Student: The target is a DUF6294 domain-containing protein from Mycobacteriales, with this sequence: MRTRITRSLSVAAAWIVLGAALPATAHAGPTERRFHWDELRSGDCRMYDATWKVNSSGVATFDANLISSTGDDAWLMHAELFDRNDSYLVNLVVKNRPPDPGDRGKFVMGLPFANRSTRWIAEGKFDRKWFPLVDGMKLRSHC

The starting design is a 64-residue minibinder: DELDDNEPRQWLIYDRRTGEMFLVNLPWRELGRFFRRYGLDPDDVEIYYFDDRDPRRLRRRRFR

How does it sit on the target?

Tutor: Every structure and outcome here is computed, and none rests on measured binding. The binder's second strand pairs with a target strand, Met21 and Leu23 making backbone hydrogen bonds to target Arg119 and, for Leu23, Ile121 too. From the binder's helix, Phe34 and Tyr38 rest against target Ile121. Binder Leu58 meets target Phe113, and binder Glu7 forms a salt bridge with target Arg97. This design is our first baseline, the best so far, from which each mutant is made.

Student: How does mutating Leu12 to Ser and Met21 to Ser affect this binder?

Tutor: It probably underperforms the baseline by a wide margin, and has no reliable placement. Met21 lies against target Arg116 and Thr118, while Leu12, on the first strand, grazes target Phe113. Two small polar serines may remove too much nonpolar surface.

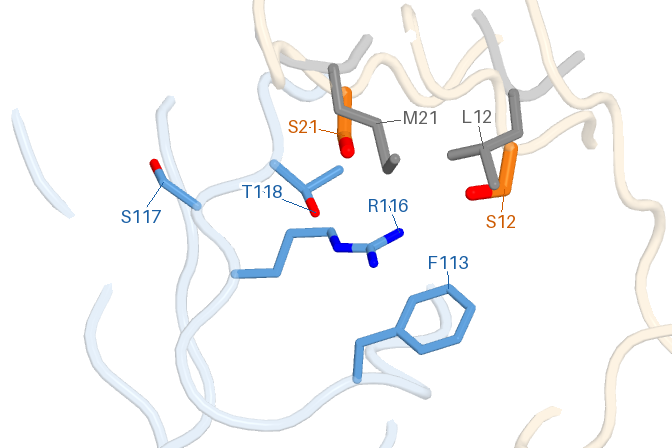
Met21 to Ser and Leu12 to Ser near target Phe113, Arg116 and Thr118, with old side chains gray, new ones orange and target residues blue. These views use one predicted model apiece and draw its polar contacts as dashes; the discussion ignores those that don't recur across predictions.

Student: What's the verdict on Val24 to Thr with Leu26 to Ile?

Tutor: Favourable: predicted binding improves. Threonine keeps valine's shape and its contact with target Ile121, and adds a hydrogen bond to that residue's backbone. Position 26 only brushes the target either way. The new bond is a plausible cause, though the mutations aren't separated. Both enter the baseline.

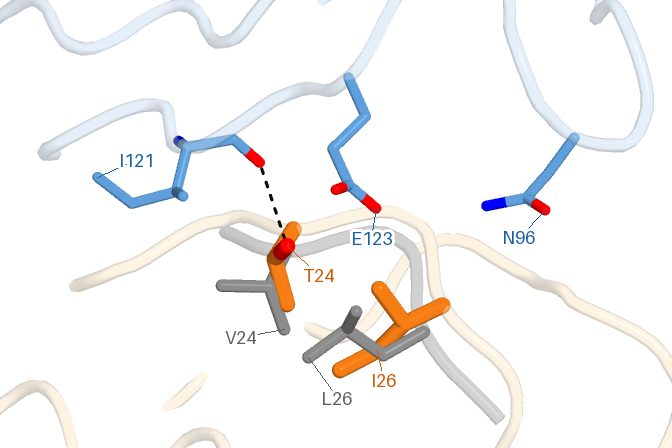
Val24 to Thr and Leu26 to Ile near target Asn96, Ile121 and Glu123.

Student: What is the net effect of Ile26 to Arg with Phe50 to Gln?

Tutor: A net loss in predicted binding. Arg26 gains a salt bridge with target Glu123, but binder Glu30 now lies near that same negative charge. On the third strand, Gln50 gives up the ring's contact with target Pro112. Other contacts shift too, so the cause is uncertain.

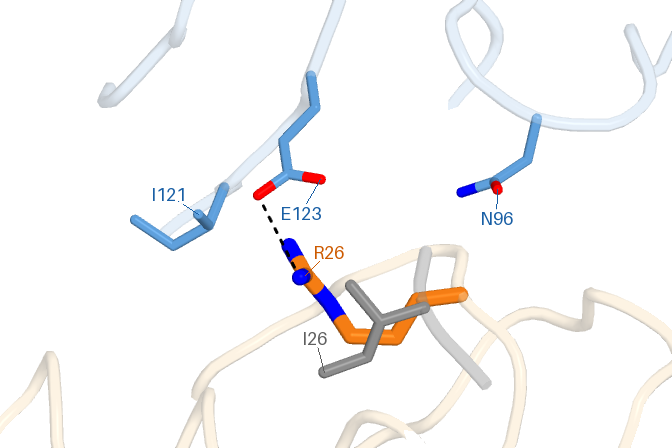
Ile26 to Arg beside target Asn96, Ile121 and Glu123.

Student: Briefly: Leu12 to Val, Met21 to Val, and binding?

Tutor: They are predicted to impair it severely, leaving no convincing complex. In the baseline, Met21 reaches target Phe113, Arg116 and Thr118, with Leu12 at the edge of that patch. Shortening both may leave it underfilled.

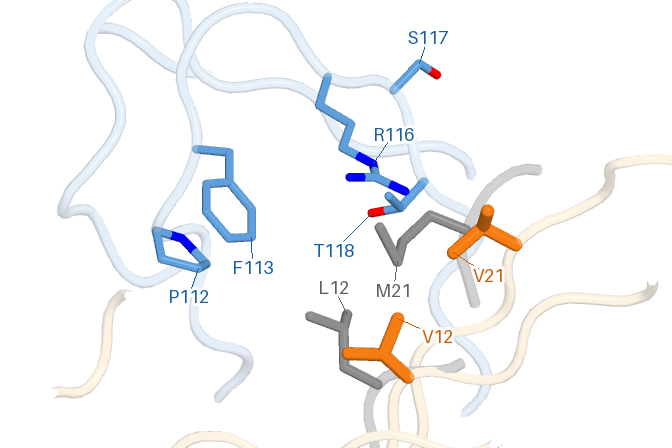
Met21 to Val and Leu12 to Val near target Phe113, Arg116 and Thr118.

Student: Does Glu20 to Phe with Leu58 to Tyr tighten or loosen the modelled complex?

Tutor: It loosens it greatly, and the binder's position becomes uncertain. Phenylalanine cannot keep Glu20's salt bridge with target Arg119, and tyrosine may be too bulky where Leu58, on the fourth strand, meets target Pro112 and Phe113. Either could be responsible.

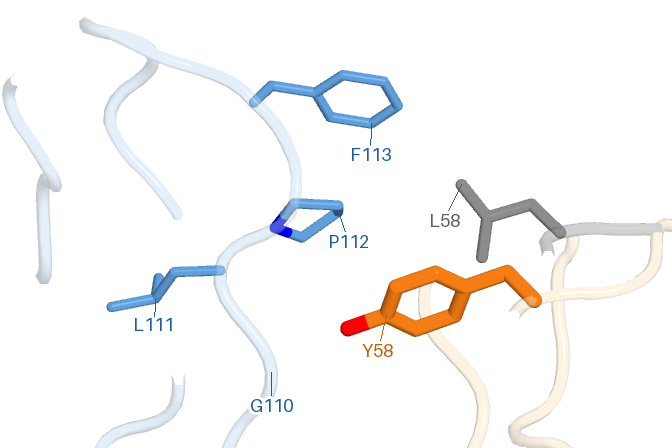
Leu58 to Tyr beside target Pro112 and Phe113.

Student: Does Met21 to Tyr make the binder stick better?

Tutor: No, it makes predicted binding worse. Tyr21 keeps the backbone pairing and still touches target Arg116 and Thr118, but loses target Phe113. Binder Asn25 also loses its hydrogen bond to target Asn96. A broad, rigid ring seems to fit less well than methionine.

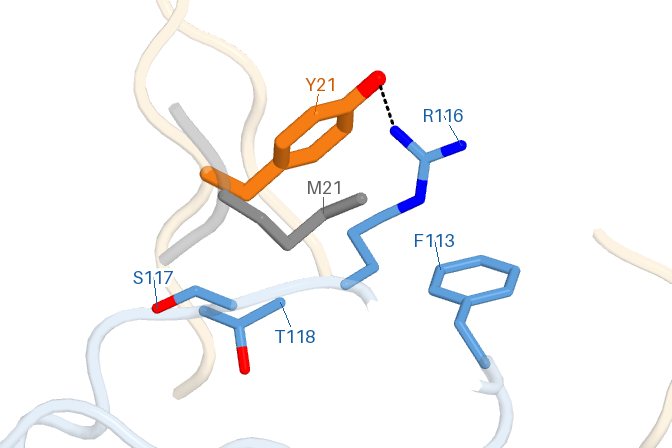
Met21 to Tyr among target Phe113, Arg116 and Thr118.

Student: How does Met21 to Ile compare with the baseline?

Tutor: It probably outperforms it by a wide margin, and is carried forward. Ile21 touches the same target residues as methionine, so its own contacts don't explain the gain. Isoleucine favours strands and may steady this one while still filling the patch. Elsewhere, binder Gly19 gains a backbone hydrogen bond to target Arg116, and binder Gln10 settles against target Met109, moving its hydrogen bond from target Val108 to Gly110.

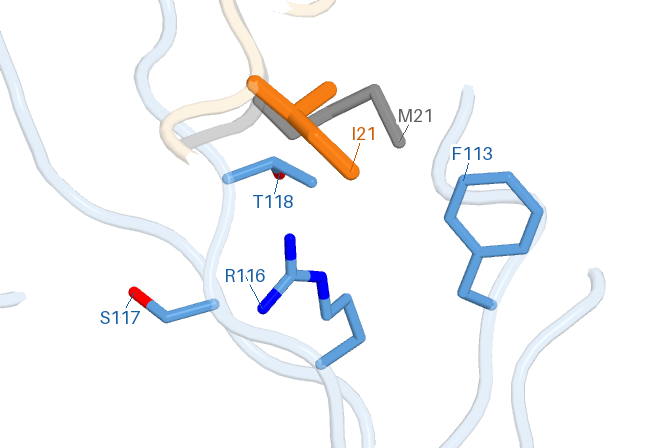
Met21 to Ile among target Phe113, Arg116 and Thr118.

Student: What's the verdict on Asn25 to Phe with Arg33 to Glu?

Tutor: Favourable, with stronger predicted binding. On the second strand, Asn25 only skims the target, whereas Phe25 lies against target Pro99, a good partner for an aromatic ring. In the helix, losing Arg33 removes both a salt bridge with target Glu123 and a possible repulsion from target Lys95, and Glu33 makes no lasting contact. Either mutation may help, and both are kept.

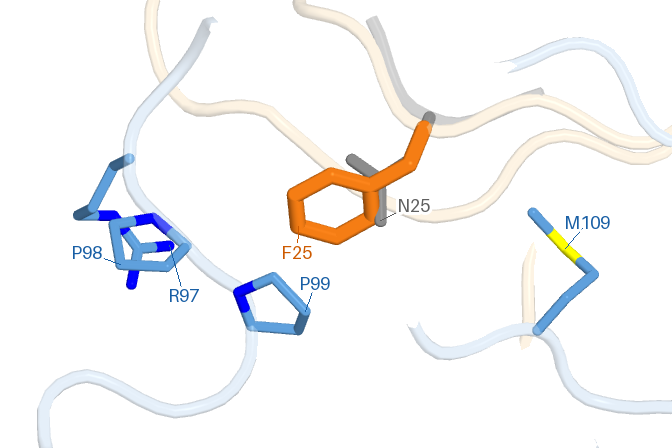
Asn25 to Phe near target Arg97, Pro99 and Met109.

Student: What is the net effect of Leu23 to Arg with Tyr38 to Glu?

Tutor: A large net loss in predicted binding, with no dependable docking. Leu23 sits against target Met109 and Thr118 in the middle of the strand pairing, and Tyr38 covers target Ile121. Burying charges against this largely nonpolar surface is probably costly.

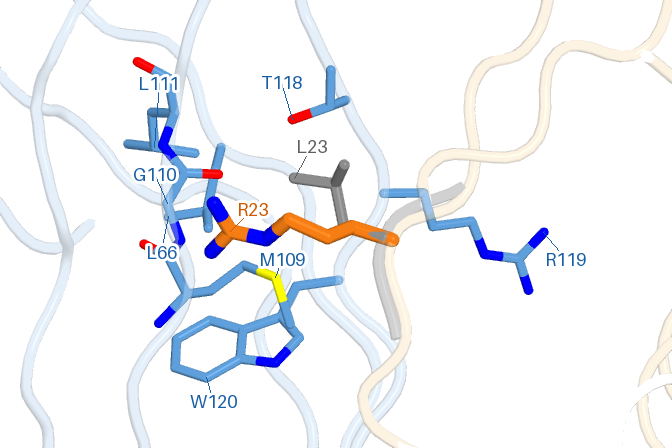
Leu23 to Arg, overlaid on the earlier design's pose, near target Met109, Thr118 and Trp120.

Student: Briefly: Gln10 to Val, Leu58 to Val, and binding?

Tutor: They impair it in the model. Val10, on the first strand, still touches target Met109, but its side chain cannot hydrogen-bond to target Gly110. Val58 no longer reaches target Phe113. Both losses may count.

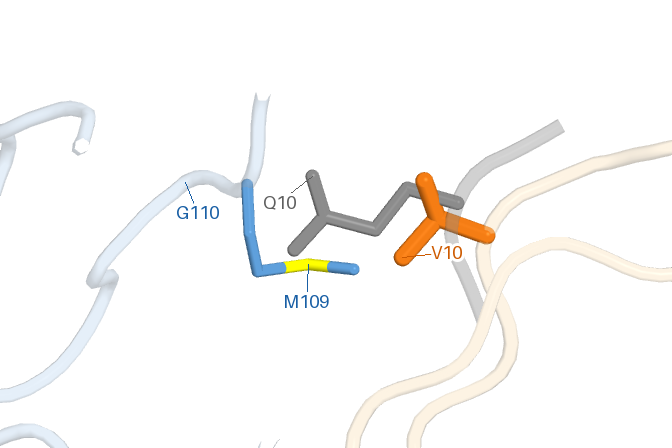
Gln10 to Val beside target Met109 and Gly110.

Student: Does Leu12 to Glu with Phe34 to Met tighten or loosen the complex?

Tutor: Neither; modelled binding is about unchanged, so the baseline stays. Glu12 trades contact with target Phe113 for a salt bridge with target Arg116, while Met34 keeps little of the ring's contact with target Ile121. Binder Phe50 and Phe22 pick up those two nonpolar partners, which may compensate.

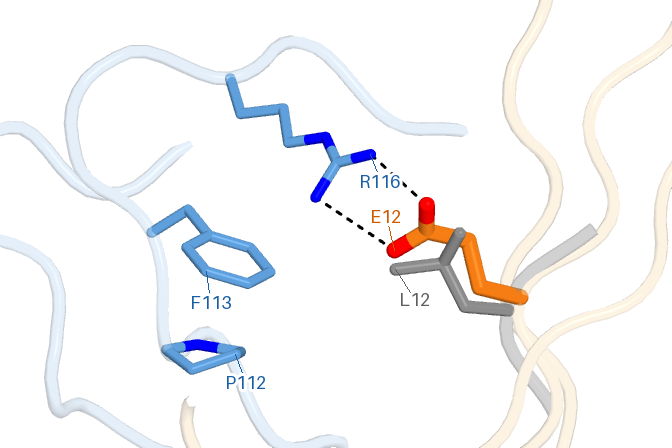
Leu12 to Glu near target Pro112, Phe113 and Arg116.

Student: Does Thr24 to Lys with Phe25 to Ile make the binder stick better?

Tutor: No, predicted binding is much worse, and no trustworthy arrangement emerges. Lysine replaces the short side chain bonded to the backbone of target Ile121 with a long charged one, and isoleucine removes the ring from target Pro99. Together they may unfasten this end of the strand.

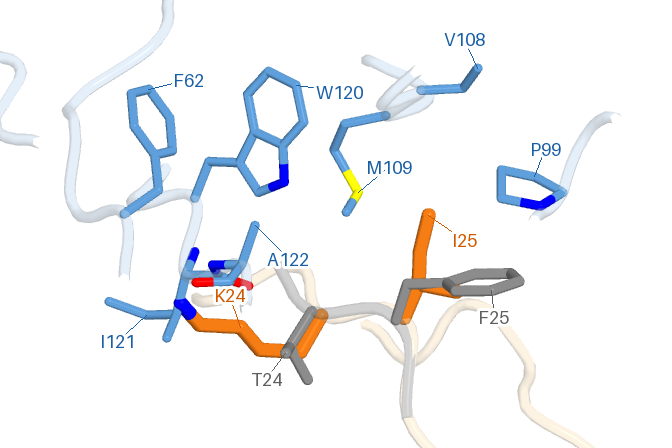
Phe25 to Ile and Thr24 to Lys, overlaid on the earlier design's pose, near target Pro99, Met109 and Ile121.

Student: How does Phe50 to Arg compare with the baseline?

Tutor: It probably matches it, and isn't kept. Phe50 rests on target Pro112, while Arg50 only grazes that proline and nearby target residues, including Asp72, without a salt bridge. The ring appears dispensable here.

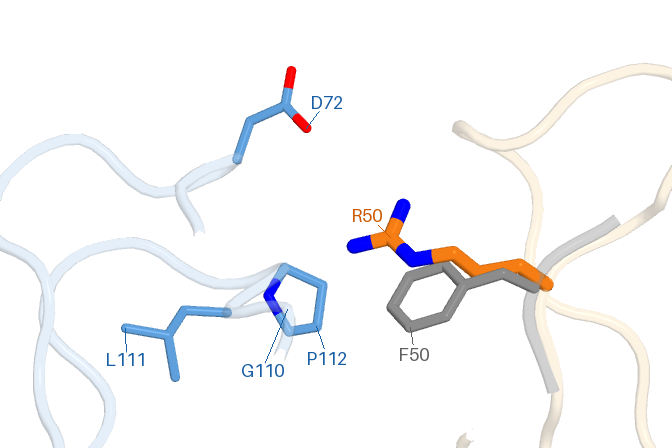
Phe50 to Arg near target Asp72, Gly110 and Pro112.

Student: What's the verdict on Ile21 to Met with Thr24 to Val?

Tutor: Unfavourable, with far weaker predicted binding. Both positions return to their starting residues: Met21 here misses target Phe113, and Val24 lacks the hydroxyl that bonds to the backbone of target Ile121. That agrees with the earlier gains in the opposite direction.

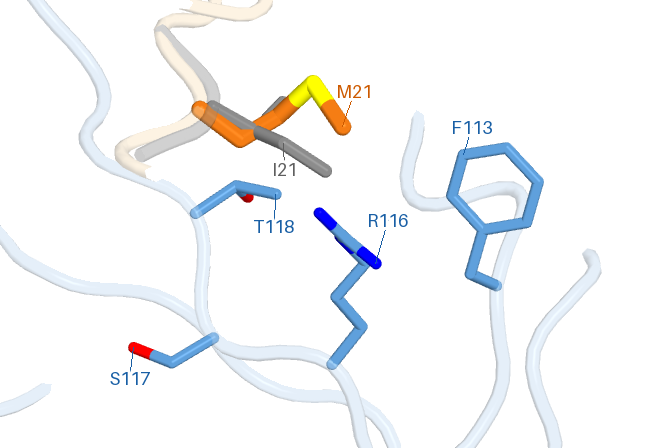
Ile21 to Met among target Phe113, Arg116 and Thr118.

Student: What is the net effect of Tyr14 to Ile?

Tutor: Essentially no net effect is predicted. Tyr14, on the first strand, only brushes target Arg116, so little seems lost when isoleucine falls out of contact. The baseline keeps tyrosine.

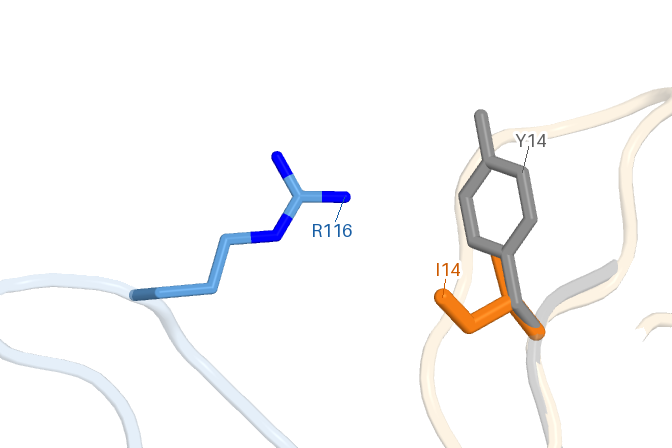
Tyr14 to Ile near target Arg116.

Student: Briefly: Leu12 to Val, Phe25 to Tyr, and binding?

Tutor: They are predicted to improve it, and both join the baseline. Tyr25 keeps target Pro99, adds contact with target Val94 and hydrogen-bonds to the backbone of target Arg97. Val12 touches target Phe113 as leucine does. Tyrosine's hydroxyl is the likelier contributor, though it isn't isolated. Valine's acceptance at 12 also suggests that the earlier double-valine mutant suffers from Val21, or from the combination.

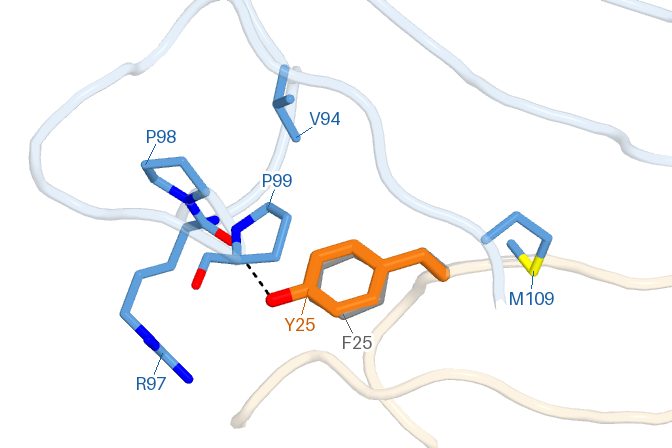
Phe25 to Tyr near target Val94, Arg97 and Pro99.

Student: Does Gly19 to Glu tighten or loosen the complex?

Tutor: Neither; the modelled complex is about as tight, and glycine stays. This position on the second strand bonds to target Arg116 through its backbone, which either residue can do. The added carboxylate forms no salt bridge.

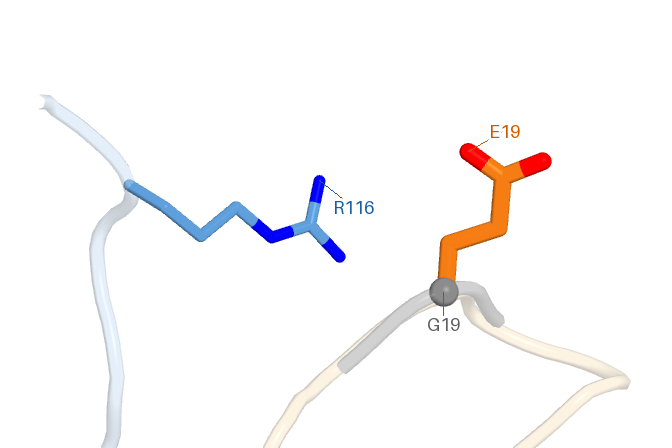
Gly19 to Glu beside target Arg116.

Student: Does Ile21 to Gln with Tyr25 to Ser make the binder stick better?

Tutor: No, binding is expected to be far worse, with no well-defined fit. Glutamine brings a polar amide to the patch by target Phe113, and serine is presumably too short to span target Val94, Arg97 and Pro99. Their separate effects are unknown.

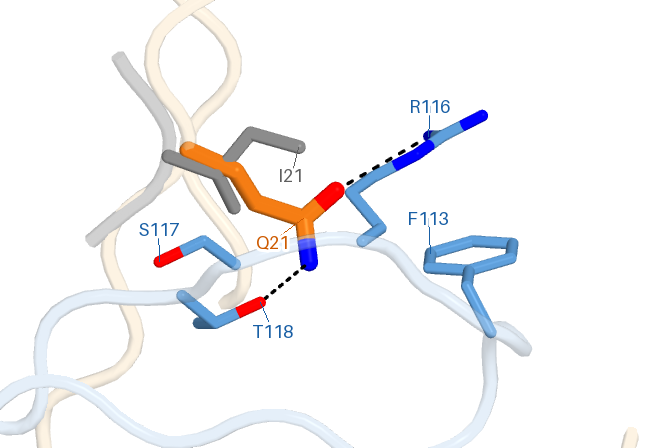
Ile21 to Gln among target Phe113, Arg116 and Thr118.

Student: How does Gln10 to Trp with Ile26 to Ser compare with the baseline?

Tutor: It probably underperforms it by a long way. Trp10 leans on target Val108, giving up contact with target Met109 and the hydrogen bond to target Gly110. Ser26 grazes target Asn96 just as isoleucine does. The contacts point to position 10, though serine might also weaken the binder's own fold.

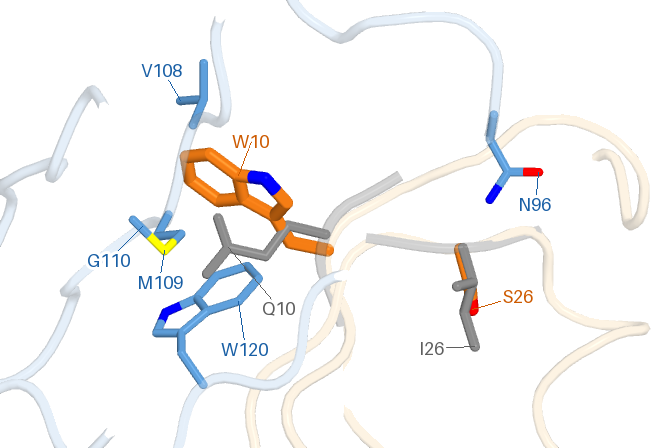
Gln10 to Trp and Ile26 to Ser near target Asn96, Val108, Met109 and Gly110.

Student: Which design is best overall?

Tutor: The current baseline: DELDDNEPRQWVIYDRRTGEIFLTYIPWRELGEFFRRYGLDPDDVEIYYFDDRDPRRLRRRRFR

It carries Leu12 to Val, Met21 to Ile, Val24 to Thr, Asn25 to Tyr, Leu26 to Ile and Arg33 to Glu. Its interface is modelled with confidence, and its predicted binding is far better than the starting design's.

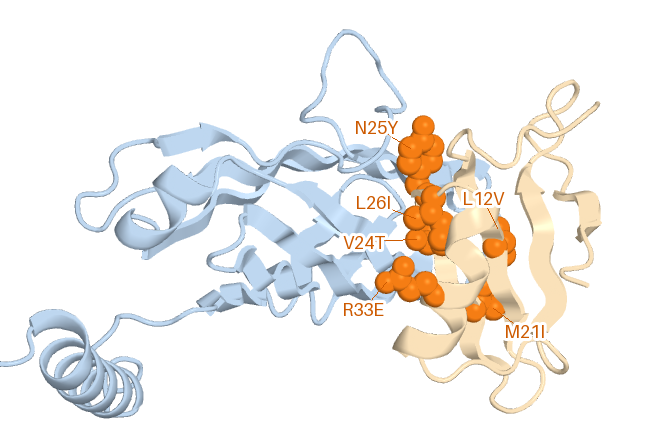
The whole final complex, with the target pale blue, the binder pale orange and side chains that differ from the start as orange spheres.

Student: So what does this target want from a binder?

Tutor: The predictions favour a strand paired with target Arg119 and Ile121, carrying closely fitted side chains. The clearest preference is isoleucine at binder position 21, against target Phe113, Arg116 and Thr118, where it beats methionine, which in turn beats tyrosine.

With less certainty, because the mutations come in pairs, they favour side chains that hydrogen-bond to the target's backbone: binder Thr24 with target Ile121, binder Tyr25 with target Arg97, and binder Gln10 with target Gly110. They also favour keeping the binder's nonpolar contacts at Leu23, Tyr38 and Leu58, and its Glu20 salt bridge. Binder positions 14, 19 and 50 look more tolerant.

They argue against small or polar residues at 21, charges at 23, 24 or 38, losing the ring at 25, and nonpolar replacements at 10. A new salt bridge at the rim brings no predicted gain in mutants that also give up packing.